Researcher: How does a nanobody grip a surface where small greasy side chains sit among polar groups and exposed backbone, all of which must give up water to be buried? The target is thioredoxin 1 from Alicyclobacillus.

Target sequence: MTELQCITSENVSVLAVKHSHLFLLADADWCEASQLFRKVVDEVRKECPDQFFWACIQADKEEDFCNRYGVQAVPSLLIFLQGSLFRRMVGYKSKEDLISQLADVWIQ

Starting nanobody: QVQLVESGGALVQPGGSLRLSCAASGFTVSSYLMRWYRQAPGKEREWVAGMAAGDGLTSYEDSVKGRFTISRDDARNTVYLQMNSLKPEDTAVYYCNVNAYGQYWGQGTQVTVSS

Backbone model:
Amino acid sequence: MTELQCITSENVSVLAVKHSHLFLLADADWCEASQLFRKVVDEVRKECPDQFFWACIQADKEEDFCNRYGVQAVPSLLIFLQGSLFRRMVGYKSKEDLISQLADVWIQ
Amino acid sequence: QVQLVESGGALVQPGGSLRLSCAASGFTVSSYLMRWYRQAPGKEREWVAGMAAGDGLTSYEDSVKGRFTISRDDARNTVYLQMNSLKPEDTAVYYCNVNAYGQYWGQGTQVTVSS
């Protein structure tokens, strides 16, 4: 399984405009819920189309990102569609819950 | 049906300027991420610039930042790429792109920067 690419605050807007679908996991290595959710994200992204771009960002180290996108808790999954933030999902989600909440993203 | 038609490519001298157009039909350009790519002979197609749906946030590949500007005219349903301070390295076929329930590309327009 390929690890999620870690990015910084500076990279987010470039990637959001470079890819039609960007899924950005805001997590922290010290957070147990983030570690568990990362495994769920890894499972889900293997089932997604190749055109979907997945990355992670260390929320505890990227203050500018958190301030800009209103990220106050980890884990959080930010979904950018067509260059703009479409959805922010806060907290751990099971694989089934994550897949169900991504259904409308698949058709875009 | 989605169509993209690029135009405006030309032969220009180094340091010159050129404006490319991408006329779109079958969708509204402001509702989708619009992108410019380019492909030089023997190289992979590379992303150049993008403009987000809605408020139109823009971003650029590092080698063109400060020289190229993407814009759009919603009334004409057209996207532009203003290219200034052109260099021989900018020589390529330029493509407009959208993902609107599938990937769509124009036919491309040739830009050649040469003395």

Modeller: Every structure and outcome here is a computed prediction, with no experiment behind it. Numbering is sequential along each chain, without an antibody scheme.

At the start, the binder's Trp47 and Ser59 lie against a target helix carrying Val14 and Val17, and its Arg35 hydrogen-bonds to the backbone of target Lys18. Binder Leu33 spans target Val17, Ser20 and Gln82, while the backbones of binder residues 33, 53 and 99 hydrogen-bond to Gln82. This is our first working design.

Researcher: What happens with Tyr32 to Ser plus Met51 to Leu in the binder?

Modeller: The pair is expected to reduce affinity sharply. Tyr32, in CDR1, rests against target Gln82, and Met51, in CDR2, grazes target Val17. The variant has no reliable pose, so neither substitution can be singled out.

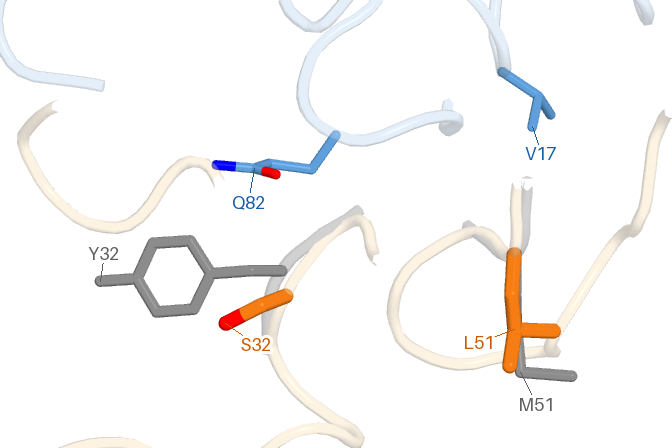
Tyr32 to Ser and Met51 to Leu near target Val17 and Gln82, with old side chains gray, new ones orange and target residues blue. The close-ups each come from a single predicted structure, whose polar contacts are dashed; the text goes by what most predictions agree on, which may be fewer bonds.

Researcher: And Gly50 to Arg, in CDR2?

Modeller: A large loss of affinity is predicted. Gly50 just reaches target Val17, and with Arg no convincing complex emerges. There is probably too little room for a long, charged side chain.

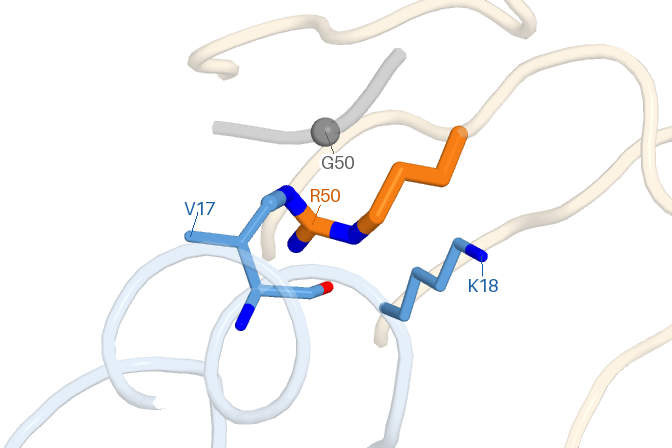
Gly50 to Arg near target Val17 and Lys18.

Researcher: What about Tyr32 to Asp with Leu33 to Gly?

Modeller: Expected affinity falls steeply, and the placement becomes uncertain. Gly removes the side chain that bridges target Val17, Ser20 and Gln82, while Asp replaces the ring against Gln82 with a short acid. Either could be costly.

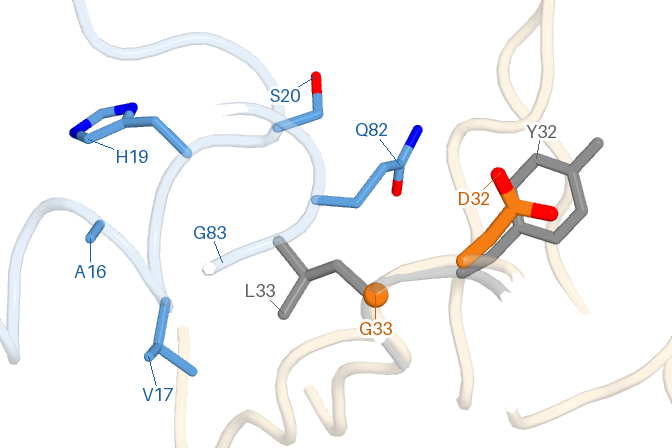
Leu33 to Gly and Tyr32 to Asp, overlaid on the earlier pose, near target Val17, Ser20 and Gln82.

Researcher: Leu33 to His, together with Asn99 to Leu?

Modeller: These are expected to reduce affinity greatly. His brings a polar ring to the spot beside target Val17, and Leu in CDR3 cannot keep Asn99's hydrogen bond to target Ser20. Without a dependable pose, their effects cannot be separated.

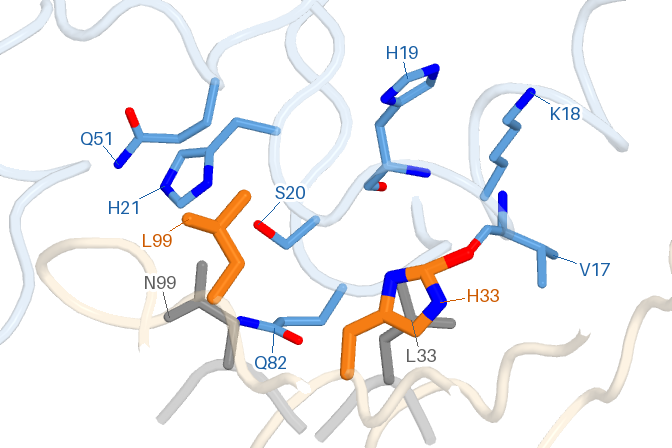
Leu33 to His and Asn99 to Leu near target Val17, Ser20 and Gln82.

Researcher: How does Arg35 to Phe with Tyr101 to Trp fare?

Modeller: Predicted affinity drops. The binder shifts to a different pose, with Phe35 against target Ile99, Ala103 and Trp106. Trp101 only brushes target Pro49 and Gln51, whereas Tyr101 lies on Ile107 and Gln108. Phe cannot supply Arg35's hydrogen bond to the target's Lys18 backbone, which may help explain the move.

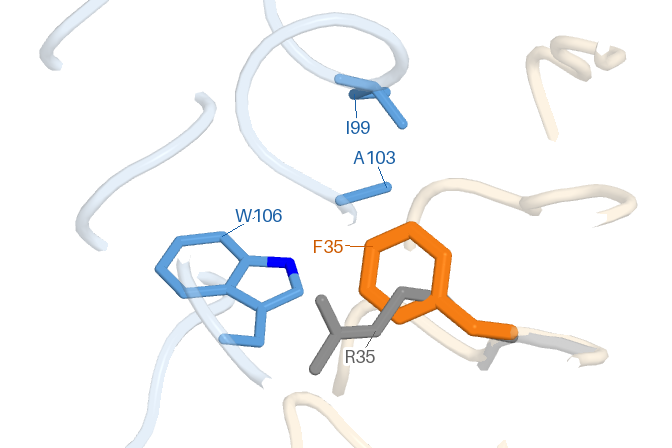
Arg35 to Phe near target Ile99, Ala103 and Trp106, with the old binder overlaid on the new pose.

Researcher: And Ala52 to Arg, in CDR2?

Modeller: Affinity is expected to stay about the same. Arg keeps Ala's contact with target Gly83 and adds a hydrogen bond to its backbone, perhaps merely replacing one made by water. The working design keeps Ala52.

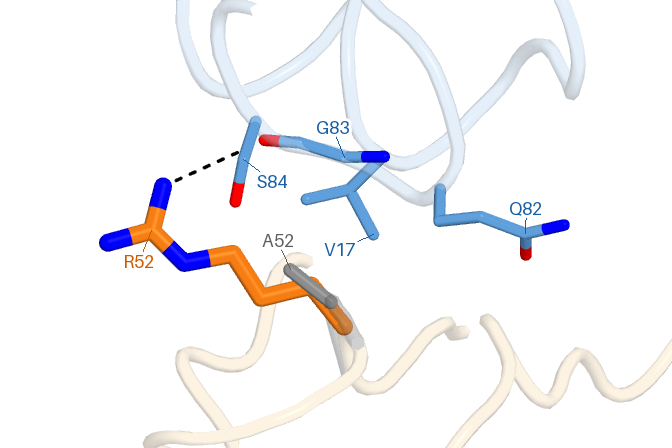
Ala52 to Arg near target Gln82, Gly83 and Ser84.

Researcher: What of Ala52 to Ser with Gly102 to Arg?

Modeller: That combination is expected to reduce affinity. Ala52 touches target Gly83, while Gly102, in CDR3, has no consistent partner. No trustworthy pose remains, so contacts do not explain the loss.

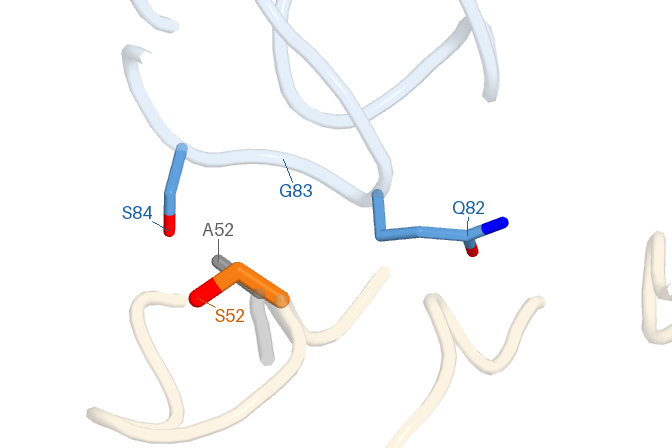
Ala52 to Ser near target Gln82, Gly83 and Ser84.

Researcher: Leu57 to Trp, paired with Tyr101 to Leu?

Modeller: The prediction is weaker binding. Where CDR2's Leu57 skims target Ser13 and Val17, Trp covers both, reaches Ala16 and Gly83, and hydrogen-bonds to the Gly83 backbone. But Leu101 retains only a faint touch on target Ile107, and binder Ser59 loses Val17. Gains in one loop need not improve the whole interface.

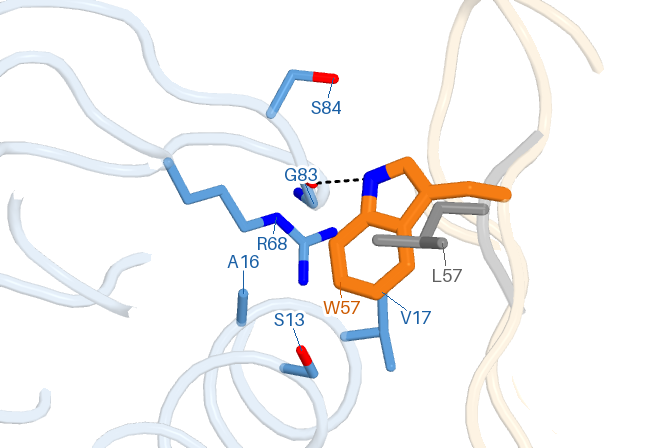
Leu57 to Trp near target Ser13, Ala16, Val17 and Gly83.

Researcher: What about Arg35 to Lys with Asn99 to Phe?

Modeller: Together they are expected to enhance affinity. Lys35 keeps the hydrogen bond to the target's Lys18 backbone and also nestles against that residue. Phe99 gives up the hydrogen bond to target Ser20 but spreads over Ser20, His21 and Gln51, preserving its backbone bond to Gln82. The broader packing plausibly outweighs the lost bond. Elsewhere, binder Leu33 gains target His19 and Ser59 loses Val14. Both substitutions enter the working design.

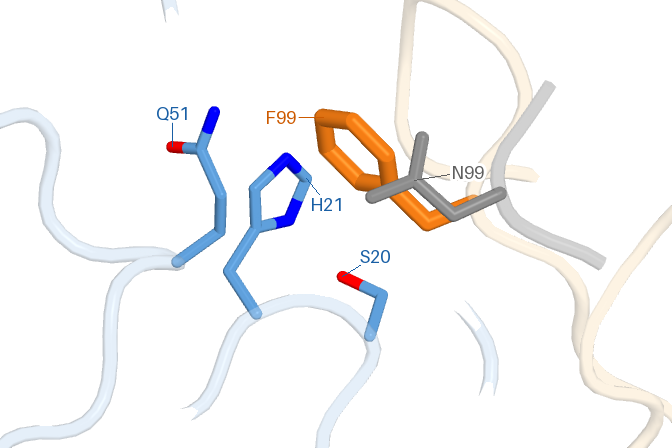
Asn99 to Phe near target Ser20, His21 and Gln51.

Researcher: From there, Ala52 to Val and Phe99 to Ile?

Modeller: Modelled affinity falls a long way, with no settled pose. Branching close to the backbone might crowd target Gly83 in Val's case, or suit the surface around Ser20 and His21 poorly in Ile's. The pair leaves that unresolved.

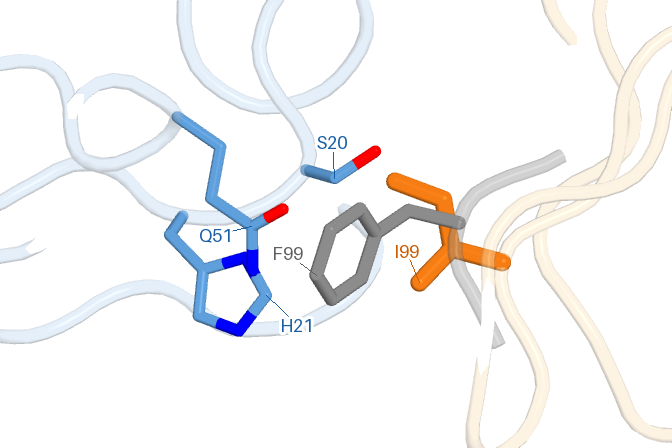
Phe99 to Ile near target Ser20, His21 and Gln51.

Researcher: And Leu33 to Phe alone?

Modeller: It is expected to reduce affinity severely. Leu33 sits among target Val17, His19 and Gln82, and with Phe the binder has no credible placement. Since both are hydrophobic, size and shape probably matter here.

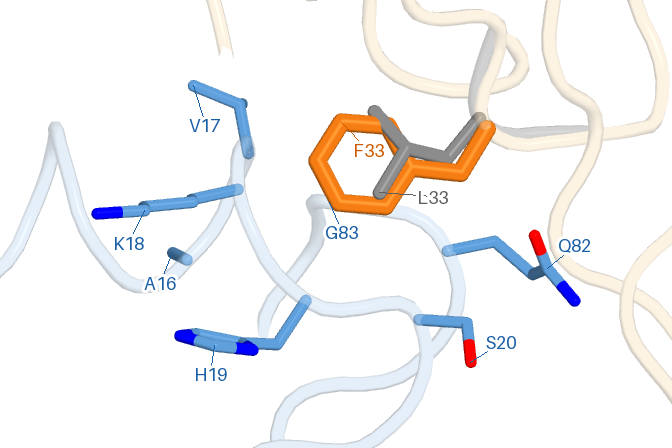
Leu33 to Phe, overlaid on the earlier pose, near target Val17, His19 and Gln82.

Researcher: What does Ser59 to Arg do, in CDR2?

Modeller: This one is expected to enhance affinity. Ser59 now touches only target Val17, whereas Arg stretches along Ser13, Val14 and Val17 and hydrogen-bonds to Ser13. A long hydrocarbon stem with a polar tip seems to suit this helix, despite the like charge of target Arg68 nearby. Arg59 joins the working design.

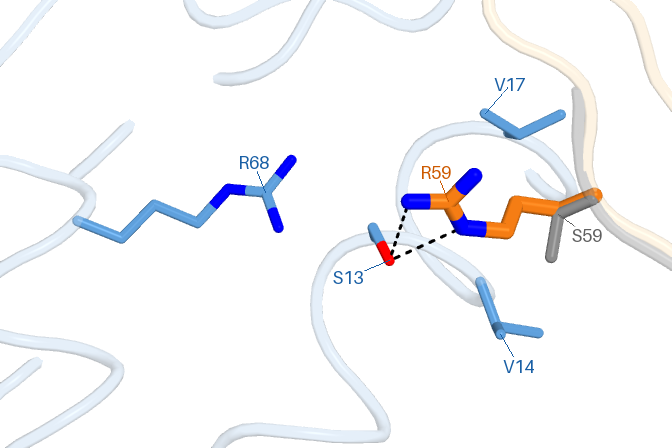
Ser59 to Arg near target Ser13, Val14, Val17 and Arg68.

Researcher: Tyr32 to Lys, along with Tyr101 to Arg?

Modeller: Predicted affinity rises. Lys32 lies against target Gln82 as Tyr does, and Arg101 just brushes Ile107, where Tyr101 by now only grazes Ile107 and Gln108. Binder Phe99 gains target Ile107 but loses Gln51, and Leu33 loses His19. These small shifts do not clearly explain the gain. Both substitutions are carried forward.

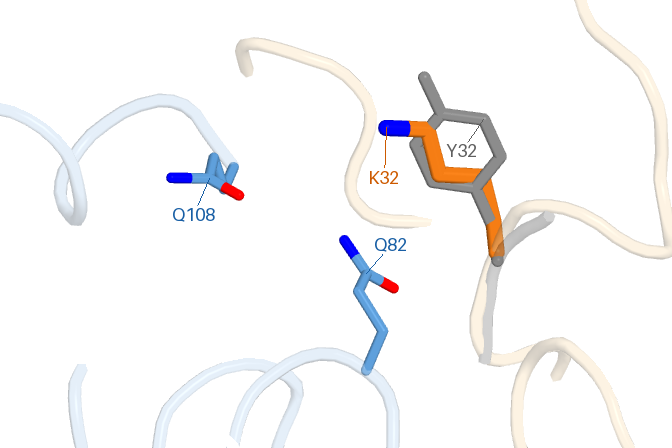
Tyr32 to Lys near target Gln82 and Gln108.

Researcher: How about Leu57 to Tyr with Phe99 to Leu?

Modeller: A steep decline in affinity is expected. Tyr57 firms up Leu's slight contact with target Val17, meets Gly83 and hydrogen-bonds to its backbone. However, the working design's Phe99 covers target Ser20, His21, Phe52, Ile107 and Gln108, and Leu keeps only Ser20 and the backbone bond to Gln82. Binder Lys32 also leaves Gln82. The lost packing is a likely cause, though Tyr57 may contribute.

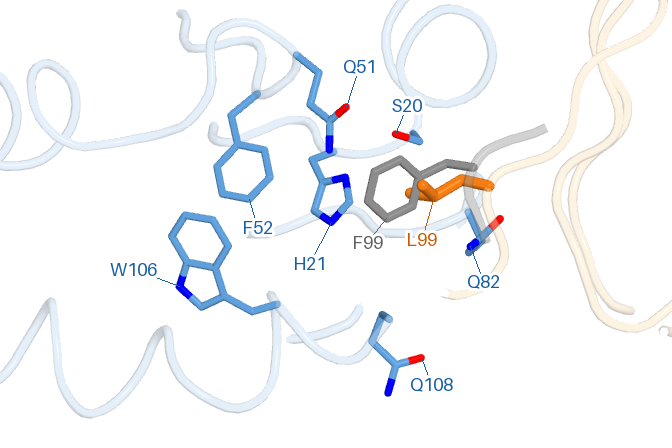
Phe99 to Leu near target Ser20, His21, Phe52 and Gln108.

Researcher: And Lys32 to Glu?

Modeller: Reversing that charge is expected to reduce affinity greatly. Glu trades Lys's packing on target Gln82 for a hydrogen bond to it. Binder Trp47 loses target Val17, and Phe99 slips from Ile107 and Gln108 toward Gln51. The target carries a net negative charge, so an acid may be unwelcome here.

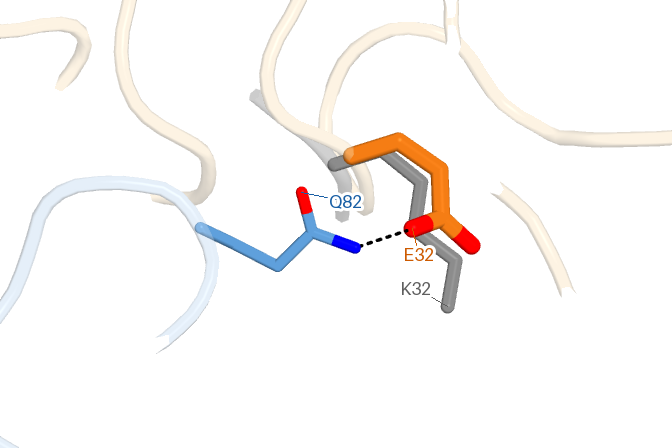
Lys32 to Glu beside target Gln82.

Researcher: What about Phe99 to Asn?

Modeller: Affinity is predicted to fall. Asn restores the hydrogen bond to target Ser20 and keeps the backbone bond to Gln82, and binder Leu33 regains Ser20. Yet the contacts with target His21, Phe52, Ile107 and Gln108 disappear. This lone substitution suggests that the ring's coverage is worth more than the polar bond.

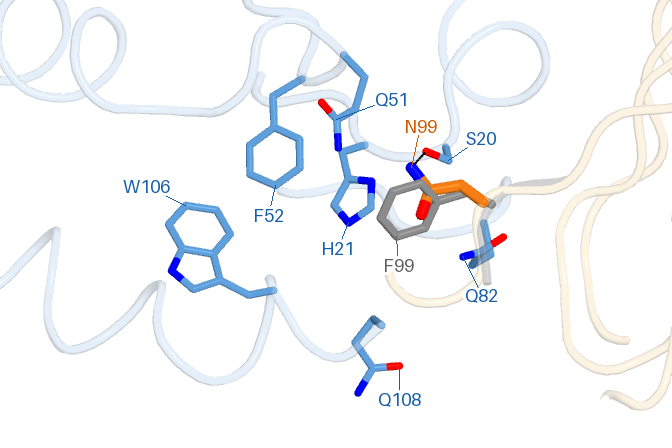
Phe99 to Asn near target Ser20, His21, Phe52 and Gln108.

Researcher: Which design comes out best overall?

Modeller: The one carrying Lys32, Lys35, Arg59, Phe99 and Arg101. Its interface is confidently modelled, and its expected affinity is far above the starting nanobody's.

Final sequence: QVQLVESGGALVQPGGSLRLSCAASGFTVSSKLMKWYRQAPGKEREWVAGMAAGDGLTRYEDSVKGRFTISRDDARNTVYLQMNSLKPEDTAVYYCNVFARGQYWGQGTQVTVSS

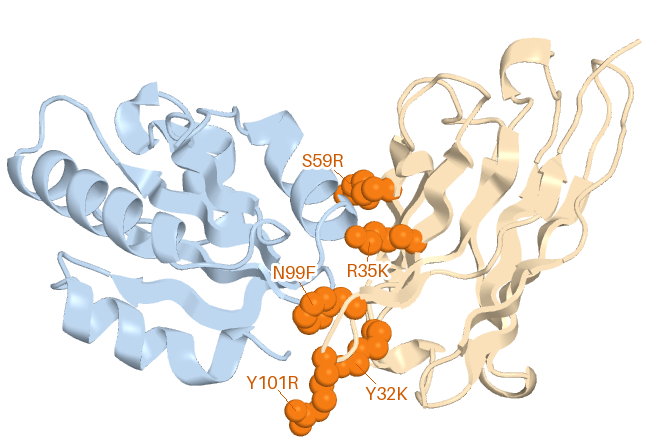
The final complex, with the target pale blue, the binder pale orange and the side chains that differ from the start as orange spheres.

Researcher: So what does this target want from a binder?

Modeller: The predictions favor backbone hydrogen bonds from binder residues 33, 53 and 99 to target Gln82, with Leu33 and framework Trp47 against target Val17. They favor an aromatic ring at binder position 99, spanning target Ser20, His21, Phe52 and the chain's end, and Arg at 59, along the helix and bonded to Ser13. Lys at 35 reaches the target's Lys18 backbone and Lys at 32 rests on Gln82, though each arrives with a second substitution and its own share of the gain is uncertain.

They argue against Arg in place of binder Gly50, Phe at 33, Glu at 32 and Asn at 99. Aliphatic residues at 99 and aromatics at 57 also fare poorly, but appear only in pairs. An extra hydrogen bond is no guarantee of higher predicted affinity here, especially when it costs packing.